The starting design is a nanobody directed at NrdH-redoxin from the TACK group, and it sits against a short helix of the target and the loop that follows. All structures and binding outcomes here come from computed models of the two proteins together, not from measurement.

Target sequence: MERIKRKLRVYTTPKCIRCRQLKRWLKIKGFEFEELDLSNTEVQADLVMKDVYSTSSPILEVGKRFIMANEIFEGERLNEKVLQEALEASSR

Starting nanobody: EVQLVESGGGVVQPGGSLRLSCVASRIILSGSNTAWYRQTPGNQRDWLATIMRSGRLLYADSVKGRFTVSRDNAKNTVYLQMNSLRPEDTALYYCRDARYDYWGQGTLVTVSS

Modelled complex:
């Protein structure tokens, strides 16, 4: 297997339906990820230092790329094509 | 080469005040986000405060109300004003610009009776 393990982080808020959908999808696909609380000021400060200013959860960090809620979801459904492409591109 | 230089550290009594400076070369601090951190021996760096390009301020709970971050654009300098200092504030203090994953030597603050 020549895939490079990548660092996945999911930025969530409490009681976030969209966040649960994304986490479930990632788990079903076999991805491991770290979960970070977007309502935490230190987490927000870290994101600001990475030039990420979104207040909408979830946010998915794949390598150095950040995928925002409006990209992760198309309406109320996961945009599986966007997610799959981002995860495959990062593993190269 | 971009450099951020911290200064203004020293020895101070509990309850005292210090103002730290972060002076940048070859970049303009007002065009980015600048953050202050501190580190004690054997521990990770702790985030303290951030001044955003927009001027918006963020503070860690542990320093809110005691520390104030500000920026002087004419001097290309970000400050950390530290008031009501406590022994647990003893640490090496660093600043960082969002665009550069780079740590300077820091400036030492010792709060000791």
């Amino acid at each position: 297997m020549e895939r490079i393990k990548r660092k996945l982080r999911v930025y969530t808020t409490p009681k976030c339906i969209r966040c649960r959908q994304l986490k479930r999808w990632l788990k079903i696909k076999g991805f491991e990820f770290e979960e970070l609380d977007l309502s935490n000021t230190e987490v927000q400060a870290d994101l600001v230092m990475k030039d990420v200013y979104s207040t909408s959860s979830p946010i998915l960090e794949v390598g150095k790329r950040f995928i925002m809620a409006n990209e992760i979801f198309e309406g109320e459904r996961l945009n599986e094509k966007v997610l799959q492409e981002a995860l495959e591109a990062s593993s190269r | 080469e971009v450099q951020l230089v911290e200064s203004g550290g020293g020895v101070v009594q509990p309850g005292g005040s210090l103002r730290l400076s972060c002076v940048a070369s070859r970049i303009i601090l007002s065009g980015s986000n600048t953050a202050w951190y501190r580190q004690t021996p054997g521990n990770q760096r702790d985030w303290l405060a951030t001044i955003m390009r927009s001027g918006r301020l963020l503070y860690a709970d542990s320093v809110k109300g005691r520390f104030t971050v500000s920026r002087d654009n004419a001097k290309n300098t970000v400050y950390l004003q530290m008031n009501s200092l406590r022994p647990e504030d003893t640490a090496l203090y660093y600043c960082r610009d969002a665009r550069y994953d780079y740590w300077g030597q820091g400036t030492l603050v010792t709060v000791s009776s």

Residues are numbered sequentially along each chain, not by an antibody scheme, and all mutations are in the binder. In the binder's CDR1, Asn33 rests against target Val48 and hydrogen-bonds to its backbone and to target Tyr53, while Ala35 meets target Met49. Framework Trp47 lies across target Thr41, Glu42 and Ala45. In CDR2, Met52 contacts target Val48 and Tyr53, and Leu58 contacts target Ala45. In CDR3, Ala98 sits against target Met49. Each mutant is compared with the baseline, the best design so far.

## Mutant 1

What happens when A35P in CDR1, T50N and Y59F in CDR2, and R96Q in CDR3 are made together?

Prediction: The mutant is far less likely to bind, by the model, and is dropped. In the baseline, binder Ala35 rests on target Met49, while the other three residues only graze the target helix. The mutant cannot be placed reliably on the target. Proline may distort the strand at position 35, but no single mutation can be blamed.

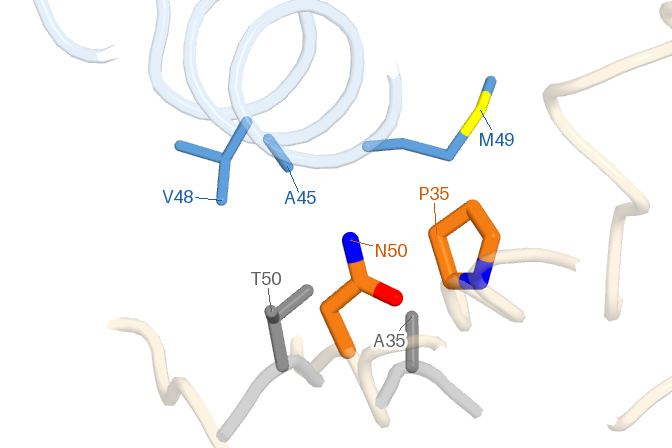
T50N and A35P are shown near target Ala45, Val48 and Met49, with old side chains gray, new ones orange and target residues blue. The close-ups each come from a single predicted structure, whose polar contacts are dashed; the text counts only contacts that most of the models share.

## Mutant 2

How does N33R in CDR1 fare alone?

Prediction: It is predicted to diminish binding sharply, so Asn33 stays. The binder's short amide hydrogen-bonds to the target's Val48 backbone and Tyr53, whereas arginine yields no credible complex. A long, charged side chain probably cannot fit the same space and reproduce those bonds.

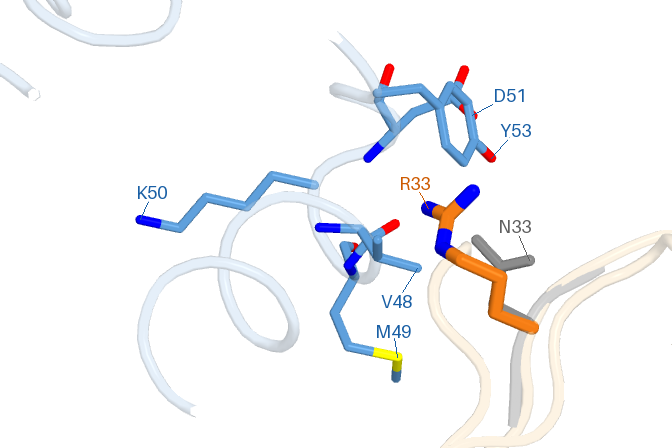
N33R is overlaid on the baseline pose beside target Val48, Met49, Asp51 and Tyr53.

## Mutant 3

What does T50D in CDR2 do?

Prediction: It is predicted to be highly damaging and is not kept. Binder Thr50 lightly touches target Ala45, Val48 and Met49, and with aspartate the model finds no convincing arrangement. A likely reason is the cost of burying a charge among these nonpolar side chains.

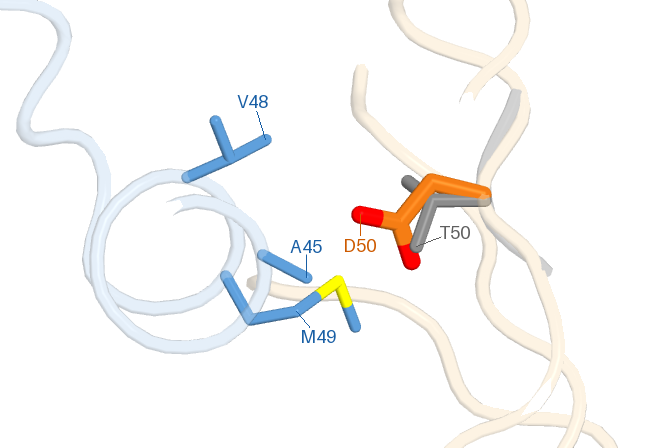
T50D is superimposed on the baseline pose near target Ala45, Val48 and Met49.

## Mutant 4

What is the effect of D97T in CDR3?

Prediction: It is predicted to boost binding and enters the baseline. Aspartate and threonine alike only brush target Met49, so the contacts do not explain the gain. Removing a charge near methionine, or altering the shape of CDR3, may help.

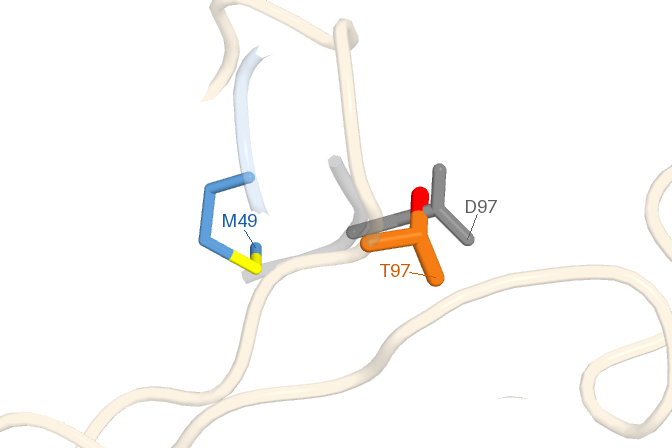
D97T appears beside target Met49.

## Mutant 5

How do N33Q in CDR1 and Y59F in CDR2 compare with the baseline?

Prediction: The pair makes a poorer predicted binder and is set aside. Binder Gln33 keeps the hydrogen bonds to the target's Val48 backbone and Tyr53, adding a bond to Asp51 and packing against Tyr53. Binder Phe59 skims target Thr41 as tyrosine does, but binder Leu58 loses the contact it has with Thr41 in the baseline. The longer amide may nudge the binder out of position, though its effect is not isolated.

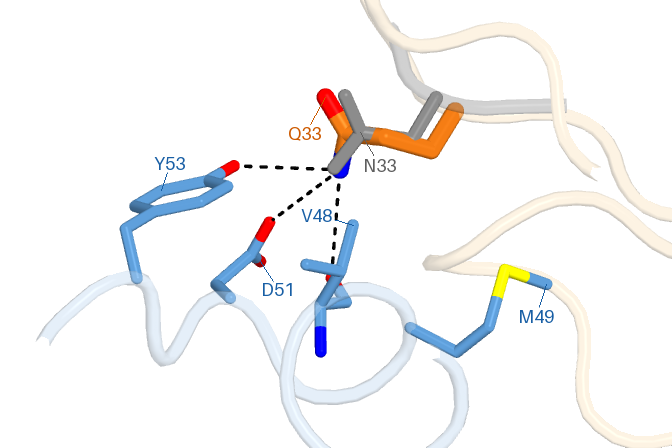
N33Q is shown with target Val48, Met49, Asp51 and Tyr53.

## Mutant 6

What follows from the neighboring CDR3 mutations A98N and R99T?

Prediction: This mutant is expected to be a stronger binder and becomes the baseline. Binder Asn98 keeps alanine's contact with target Met49 and adds a hydrogen bond to target Asp51. Binder Arg99 packs and forms a salt bridge with Asp51, and its backbone bonds to that of Met49; Thr99 makes no lasting contact. Binder Met52 also leaves target Tyr53. The new amide bond plausibly offsets these losses, but neither mutation is tested alone.

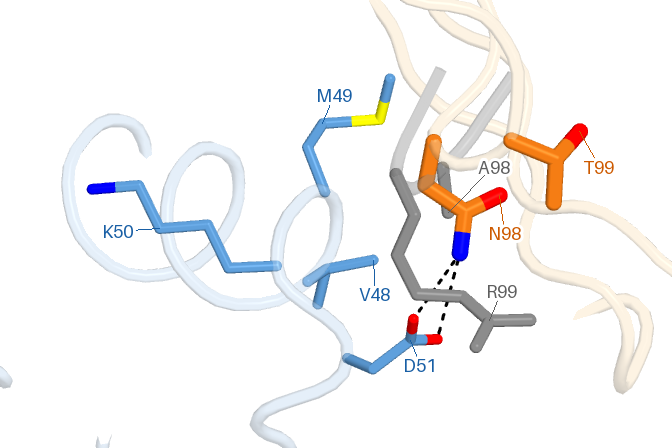
A98N and R99T are drawn with target Val48, Met49, Lys50 and Asp51.

## Mutant 7

What comes of combining N33W, M52I, L58H and T97V across the three CDRs?

Prediction: The combination is predicted to diminish binding greatly and is discarded. In the baseline, binder Asn33 and Met52 meet target Val48, binder Leu58 covers target Thr41, Gln44 and Ala45, and binder Thr97 grazes target Met49. No dependable complex emerges for the mutant. Bulky tryptophan in place of the hydrogen-bonding Asn33 is one suspect among several.

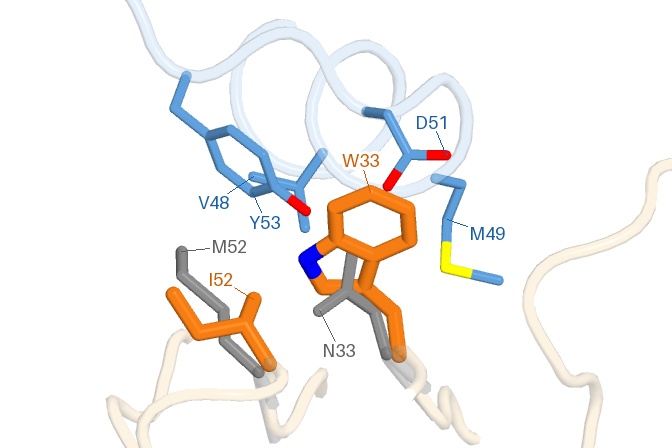
N33W and M52I are laid over the baseline pose near target Val48, Met49, Asp51 and Tyr53.

## Mutant 8

How does the design respond to M52R in CDR2 with T97L in CDR3?

Prediction: It becomes a much poorer predicted binder, and the baseline stands. Binder Met52 lies against target Val48, and binder Thr97 is at the fringe of target Met49. The mutant's placement is too uncertain to read contacts from. Arginine's charge may suit the valine poorly, or leucine may disturb CDR3.

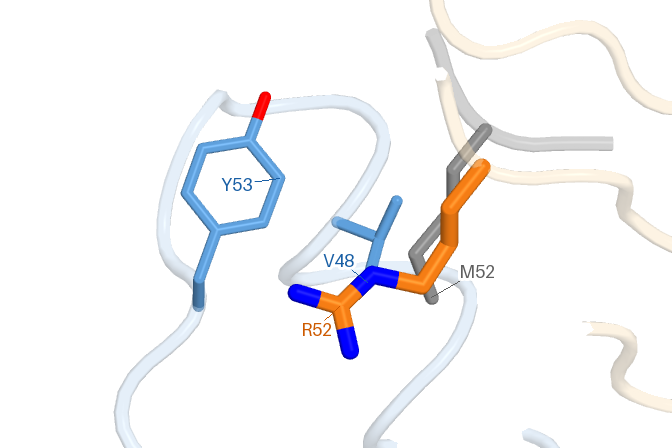
M52R is shown near target Val48 and Tyr53.

## Mutant 9

What does G31T in CDR1 change?

Prediction: It is predicted to be tolerated, with binding about the same, and is not adopted here. Neither glycine nor threonine stays in contact with the target, which fits the neutral result.

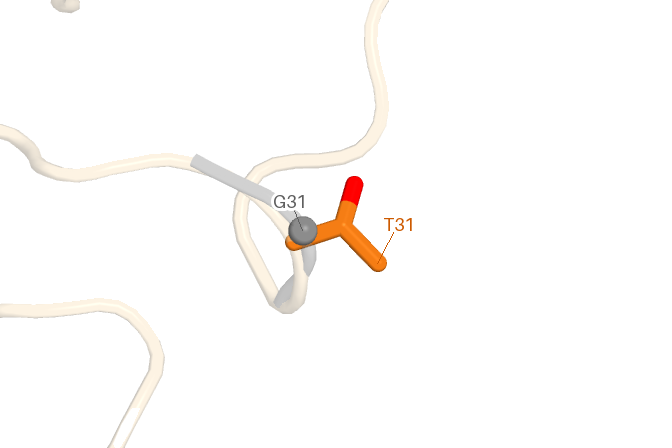
G31T is shown with no target residue near enough to draw.

## Mutant 10

What results from N33T in CDR1, L58F and Y59W in CDR2, and T97Y in CDR3?

Prediction: A far weaker binder is expected, so none is retained. The mutations replace the binder's hydrogen-bonding Asn33, its Leu58 on the target helix, and its marginal contacts with target Thr41 and Met49. The model settles on no clear binding arrangement. Three larger aromatic side chains may crowd the interface or the nanobody itself.

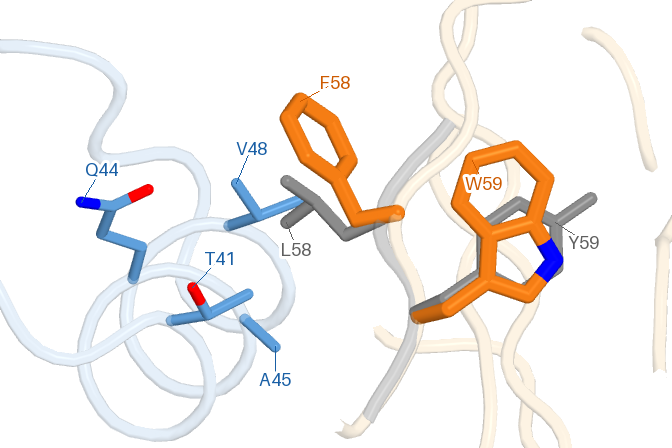
L58F and Y59W are overlaid on the baseline pose along target Thr41, Gln44, Ala45 and Val48.

## Mutant 11

How do G31T in CDR1, M52S in CDR2, and T99R and Y100S in CDR3 fare together?

Prediction: They are predicted to be advantageous, and all four enter the baseline. Restored binder Arg99 forms a salt bridge with target Asp51, now alongside the hydrogen bond from binder Asn98. Binder Ser52 gives up methionine's packing on target Val48 and only skims it and Tyr53, while binder Arg56 gains a hydrogen bond to target Gln44. Binder positions 31 and 100 have no persistent contact before or after. The added polar contacts are a plausible cause, although the credit cannot be divided.

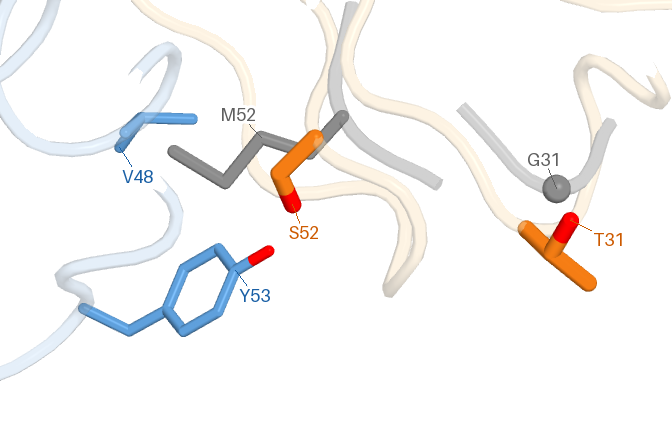
M52S and G31T are shown with target Val48 and Tyr53.

## Mutant 12

What is the effect of R53K in CDR2 with R96Y in CDR3?

Prediction: By the model, the mutant is about as likely to bind as the baseline, which stays. Binder Lys53 keeps arginine's packing against target Tyr53 but not its hydrogen bond, suggesting that this bond is dispensable. Binder position 96 only brushes target Met49 with either side chain.

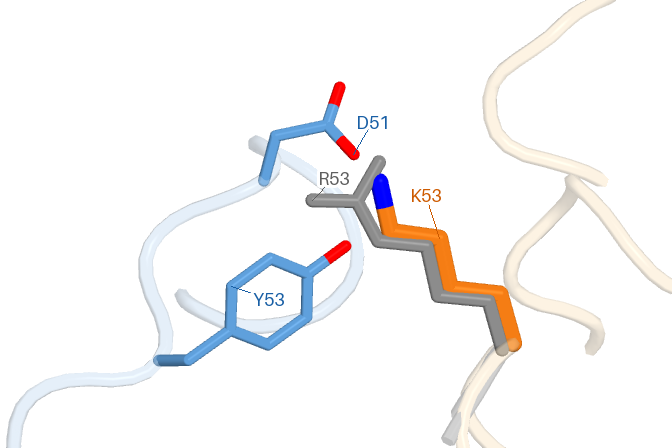
R53K appears beside target Asp51 and Tyr53.

## Mutant 13

What happens with N33I and A35Y in CDR1, R53F in CDR2 and T97F in CDR3?

Prediction: The set is predicted to be severely damaging and is dropped. Isoleucine and phenylalanine side chains cannot supply the hydrogen bonds that binder Asn33 and Arg53 make to target Tyr53, nor those Asn33 now makes to target Asp51 and the Val48 backbone. No trustworthy complex is found. Large rings at binder positions 35 and 97 may also crowd target Met49.

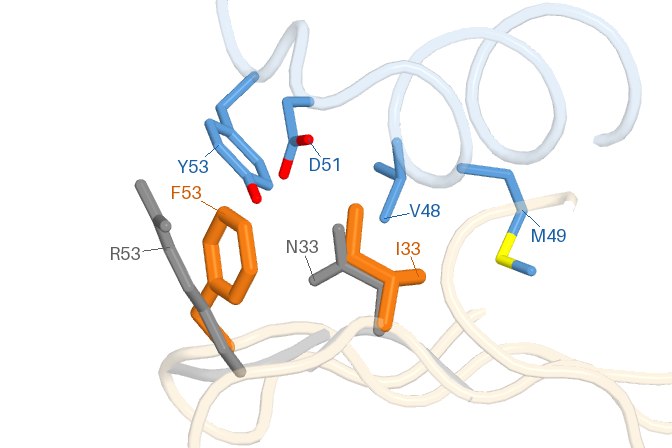
N33I and R53F are superimposed on the baseline pose near target Val48, Met49, Asp51 and Tyr53.

## Mutant 14

How does N33T in CDR1 combine with S52I, R53L and R56G in CDR2?

Prediction: The mutant is expected to be a weaker binder and is not kept. Binder Thr33 touches target Val48 and Met49 and still bonds to Tyr53, but not to Asp51 or the Val48 backbone. Binder Leu53 retains only packing on target Tyr53, and Gly56 loses the bond to target Gln44. New packing by binder Ile52 on target Val48 and binder Arg96 on target Met49 apparently does not repay the lost hydrogen bonds.

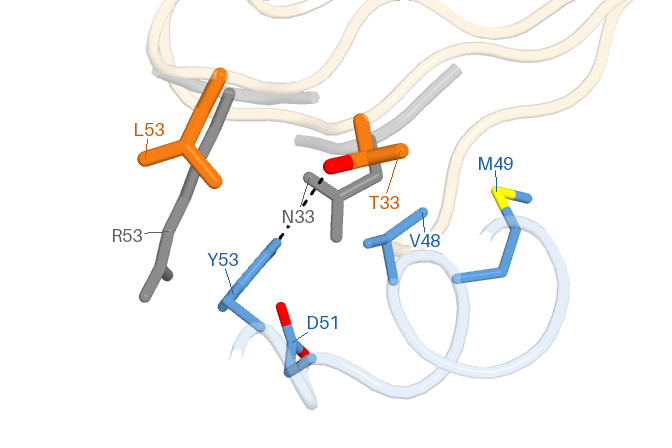
N33T and R53L are drawn with target Val48, Met49, Asp51 and Tyr53.

## Mutant 15

What do N33L in CDR1, R53V and L58I in CDR2, and R99K in CDR3 produce?

Prediction: They produce a far poorer predicted binder, and the baseline holds. The nanobody shifts on the target. Its Leu33 lies against target Met49 and Asp51 without asparagine's hydrogen bonds, its Val53 and Lys99 disengage, and its Ile58 moves from the helix to target Tyr53. Binder Ala35 leaves target Met49, and binder Trp47 leaves target Thr41 and Glu42. Binder Tyr37 gains packing on target Ala45 and Met49 and a bond to the Ala45 backbone, seemingly too little to compensate.

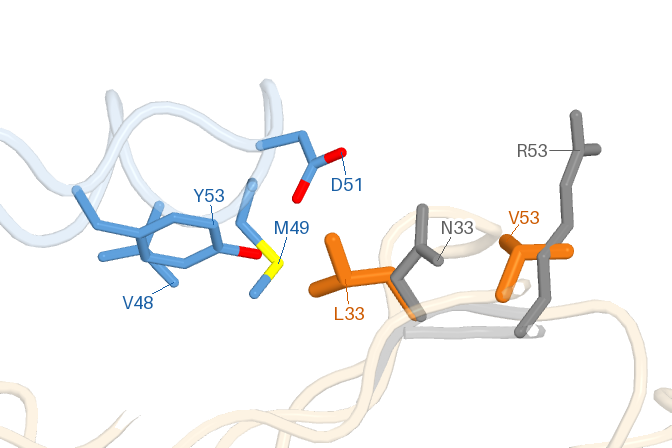
N33L and R53V are shown near target Val48, Met49, Asp51 and Tyr53, with the old binder laid onto the new pose.

## Mutant 16

What follows from S52E in CDR2 and R99Q in CDR3?

Prediction: The pair is predicted to diminish binding and is set aside. Binder Glu52 presses more closely than serine on target Val48 and Tyr53, and binder Arg96 gains contact with target Met49. However, binder Gln99 lacks the salt bridge to target Asp51, and packing is lost between binder Asn33 and target Tyr53 and between binder Leu58 and target Gln44. Both mutations make the binder more negative, which may be unfavorable near Asp51.

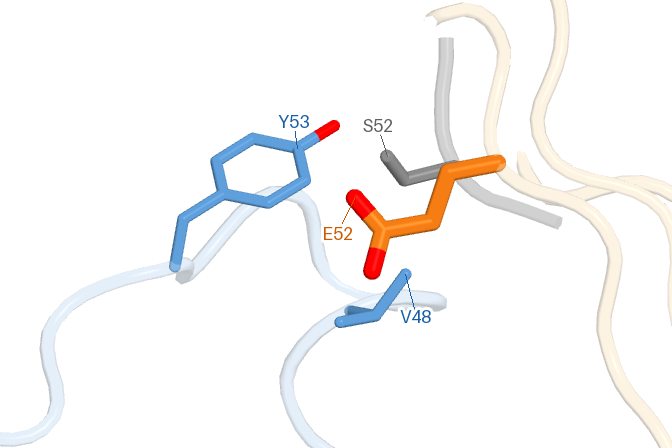
S52E appears beside target Val48 and Tyr53.

## Mutant 17

How do N33L in CDR1, L58I and Y59V in CDR2, and N98L in CDR3 affect the design?

Prediction: Binding is much less likely, by the model, and the mutant is discarded. Leucine side chains cannot make the hydrogen bonds that binder Asn33 and Asn98 offer target Asp51. Binder Leu58 on the target helix and Tyr59 at its edge change too. With no reliable structure for the mutant, the loss of the amides is only a likely explanation.

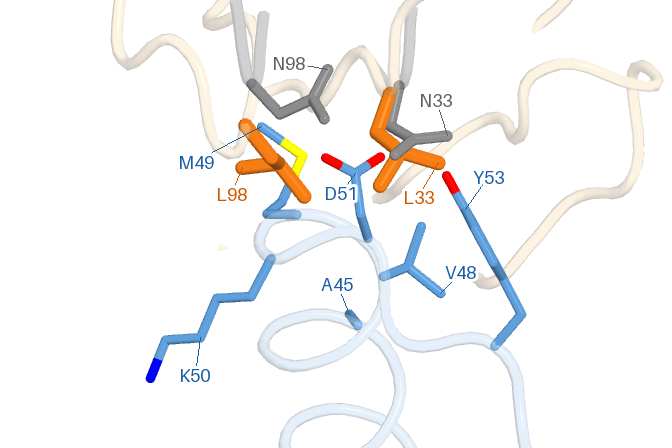
N33L and N98L are overlaid on the baseline pose near target Val48, Met49, Asp51 and Tyr53.

## Mutant 18

What does T50F in CDR2 do alone?

Prediction: It is predicted to diminish binding steeply, so Thr50 stays. This binder threonine just reaches target Ala45 and Val48, and phenylalanine leaves the complex poorly defined. Together with the aspartate and asparagine mutants, this suggests a tight, mostly nonpolar space that accepts neither bulk nor greater polarity.

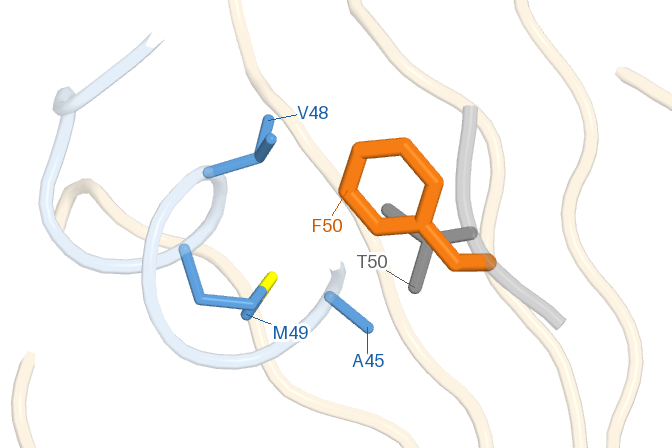
T50F is laid over the baseline pose beside target Ala45, Val48 and Met49.

## Mutant 19

What comes of Y59R in CDR2 with R96S in CDR3?

Prediction: Predicted binding is essentially unchanged, and the baseline is retained. Before and after, binder position 59 only grazes target Thr41, and binder position 96 target Met49. Both seem peripheral enough to accept quite different chemistry.

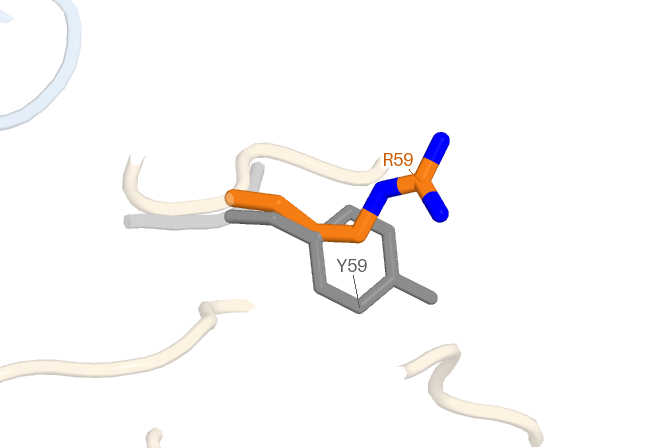
Y59R is shown with no target residue close enough to include.

## What the predictions favor

The best design is mutant 11, expected to be a far stronger binder than the start, with moderate confidence in its modelled interface. It carries G31T, M52S, D97T, A98N and Y100S, with position 99 back to arginine.

Final nanobody: EVQLVESGGGVVQPGGSLRLSCVASRIILSTSNTAWYRQTPGNQRDWLATISRSGRLLYADSVKGRFTVSRDNAKNTVYLQMNSLRPEDTALYYCRTNRSDYWGQGTLVTVSS

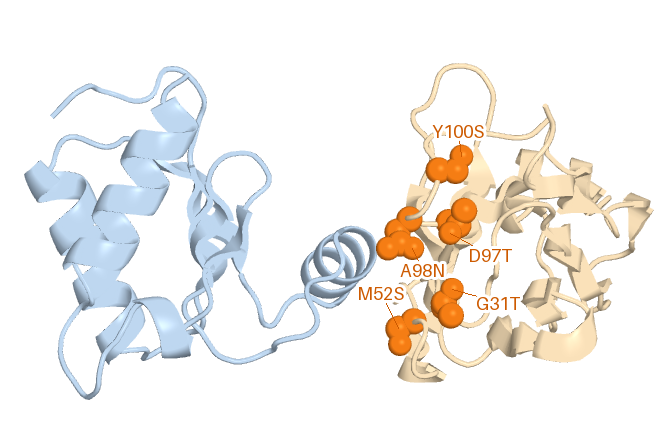
The whole final complex shows the target in pale blue, the binder in pale orange, and side chains that differ from the start as orange spheres.

Against the target's helix, the predictions favor closely fitted nonpolar side chains. Binder Trp47 and Leu58 cover the surface around target Thr41 and Ala45, and the small binder Ala35 meets target Met49. Binder Arg56 adds a hydrogen bond to target Gln44.

Toward the target's loop, they favor hydrogen bonding and positive charge. Binder Asn33 links the target's Val48 backbone, Asp51 and Tyr53, and every mutant replacing it is a poorer predicted binder, although only arginine is tested alone. An amide at binder position 98 and arginine at 99 both engage target Asp51, while arginine or lysine at binder position 53 lies against target Tyr53.

Small, uncharged side chains are favored at binder positions 50, 52 and 97, even though their contacts are light, whereas positions 31, 59 and 96 appear permissive. The predictions argue against charge or bulk at position 50 and, on the less direct evidence of combined mutations, against charge at 52, large side chains at 35 or 97, and trading the hydrogen bonds around target Asp51 for hydrophobic contact.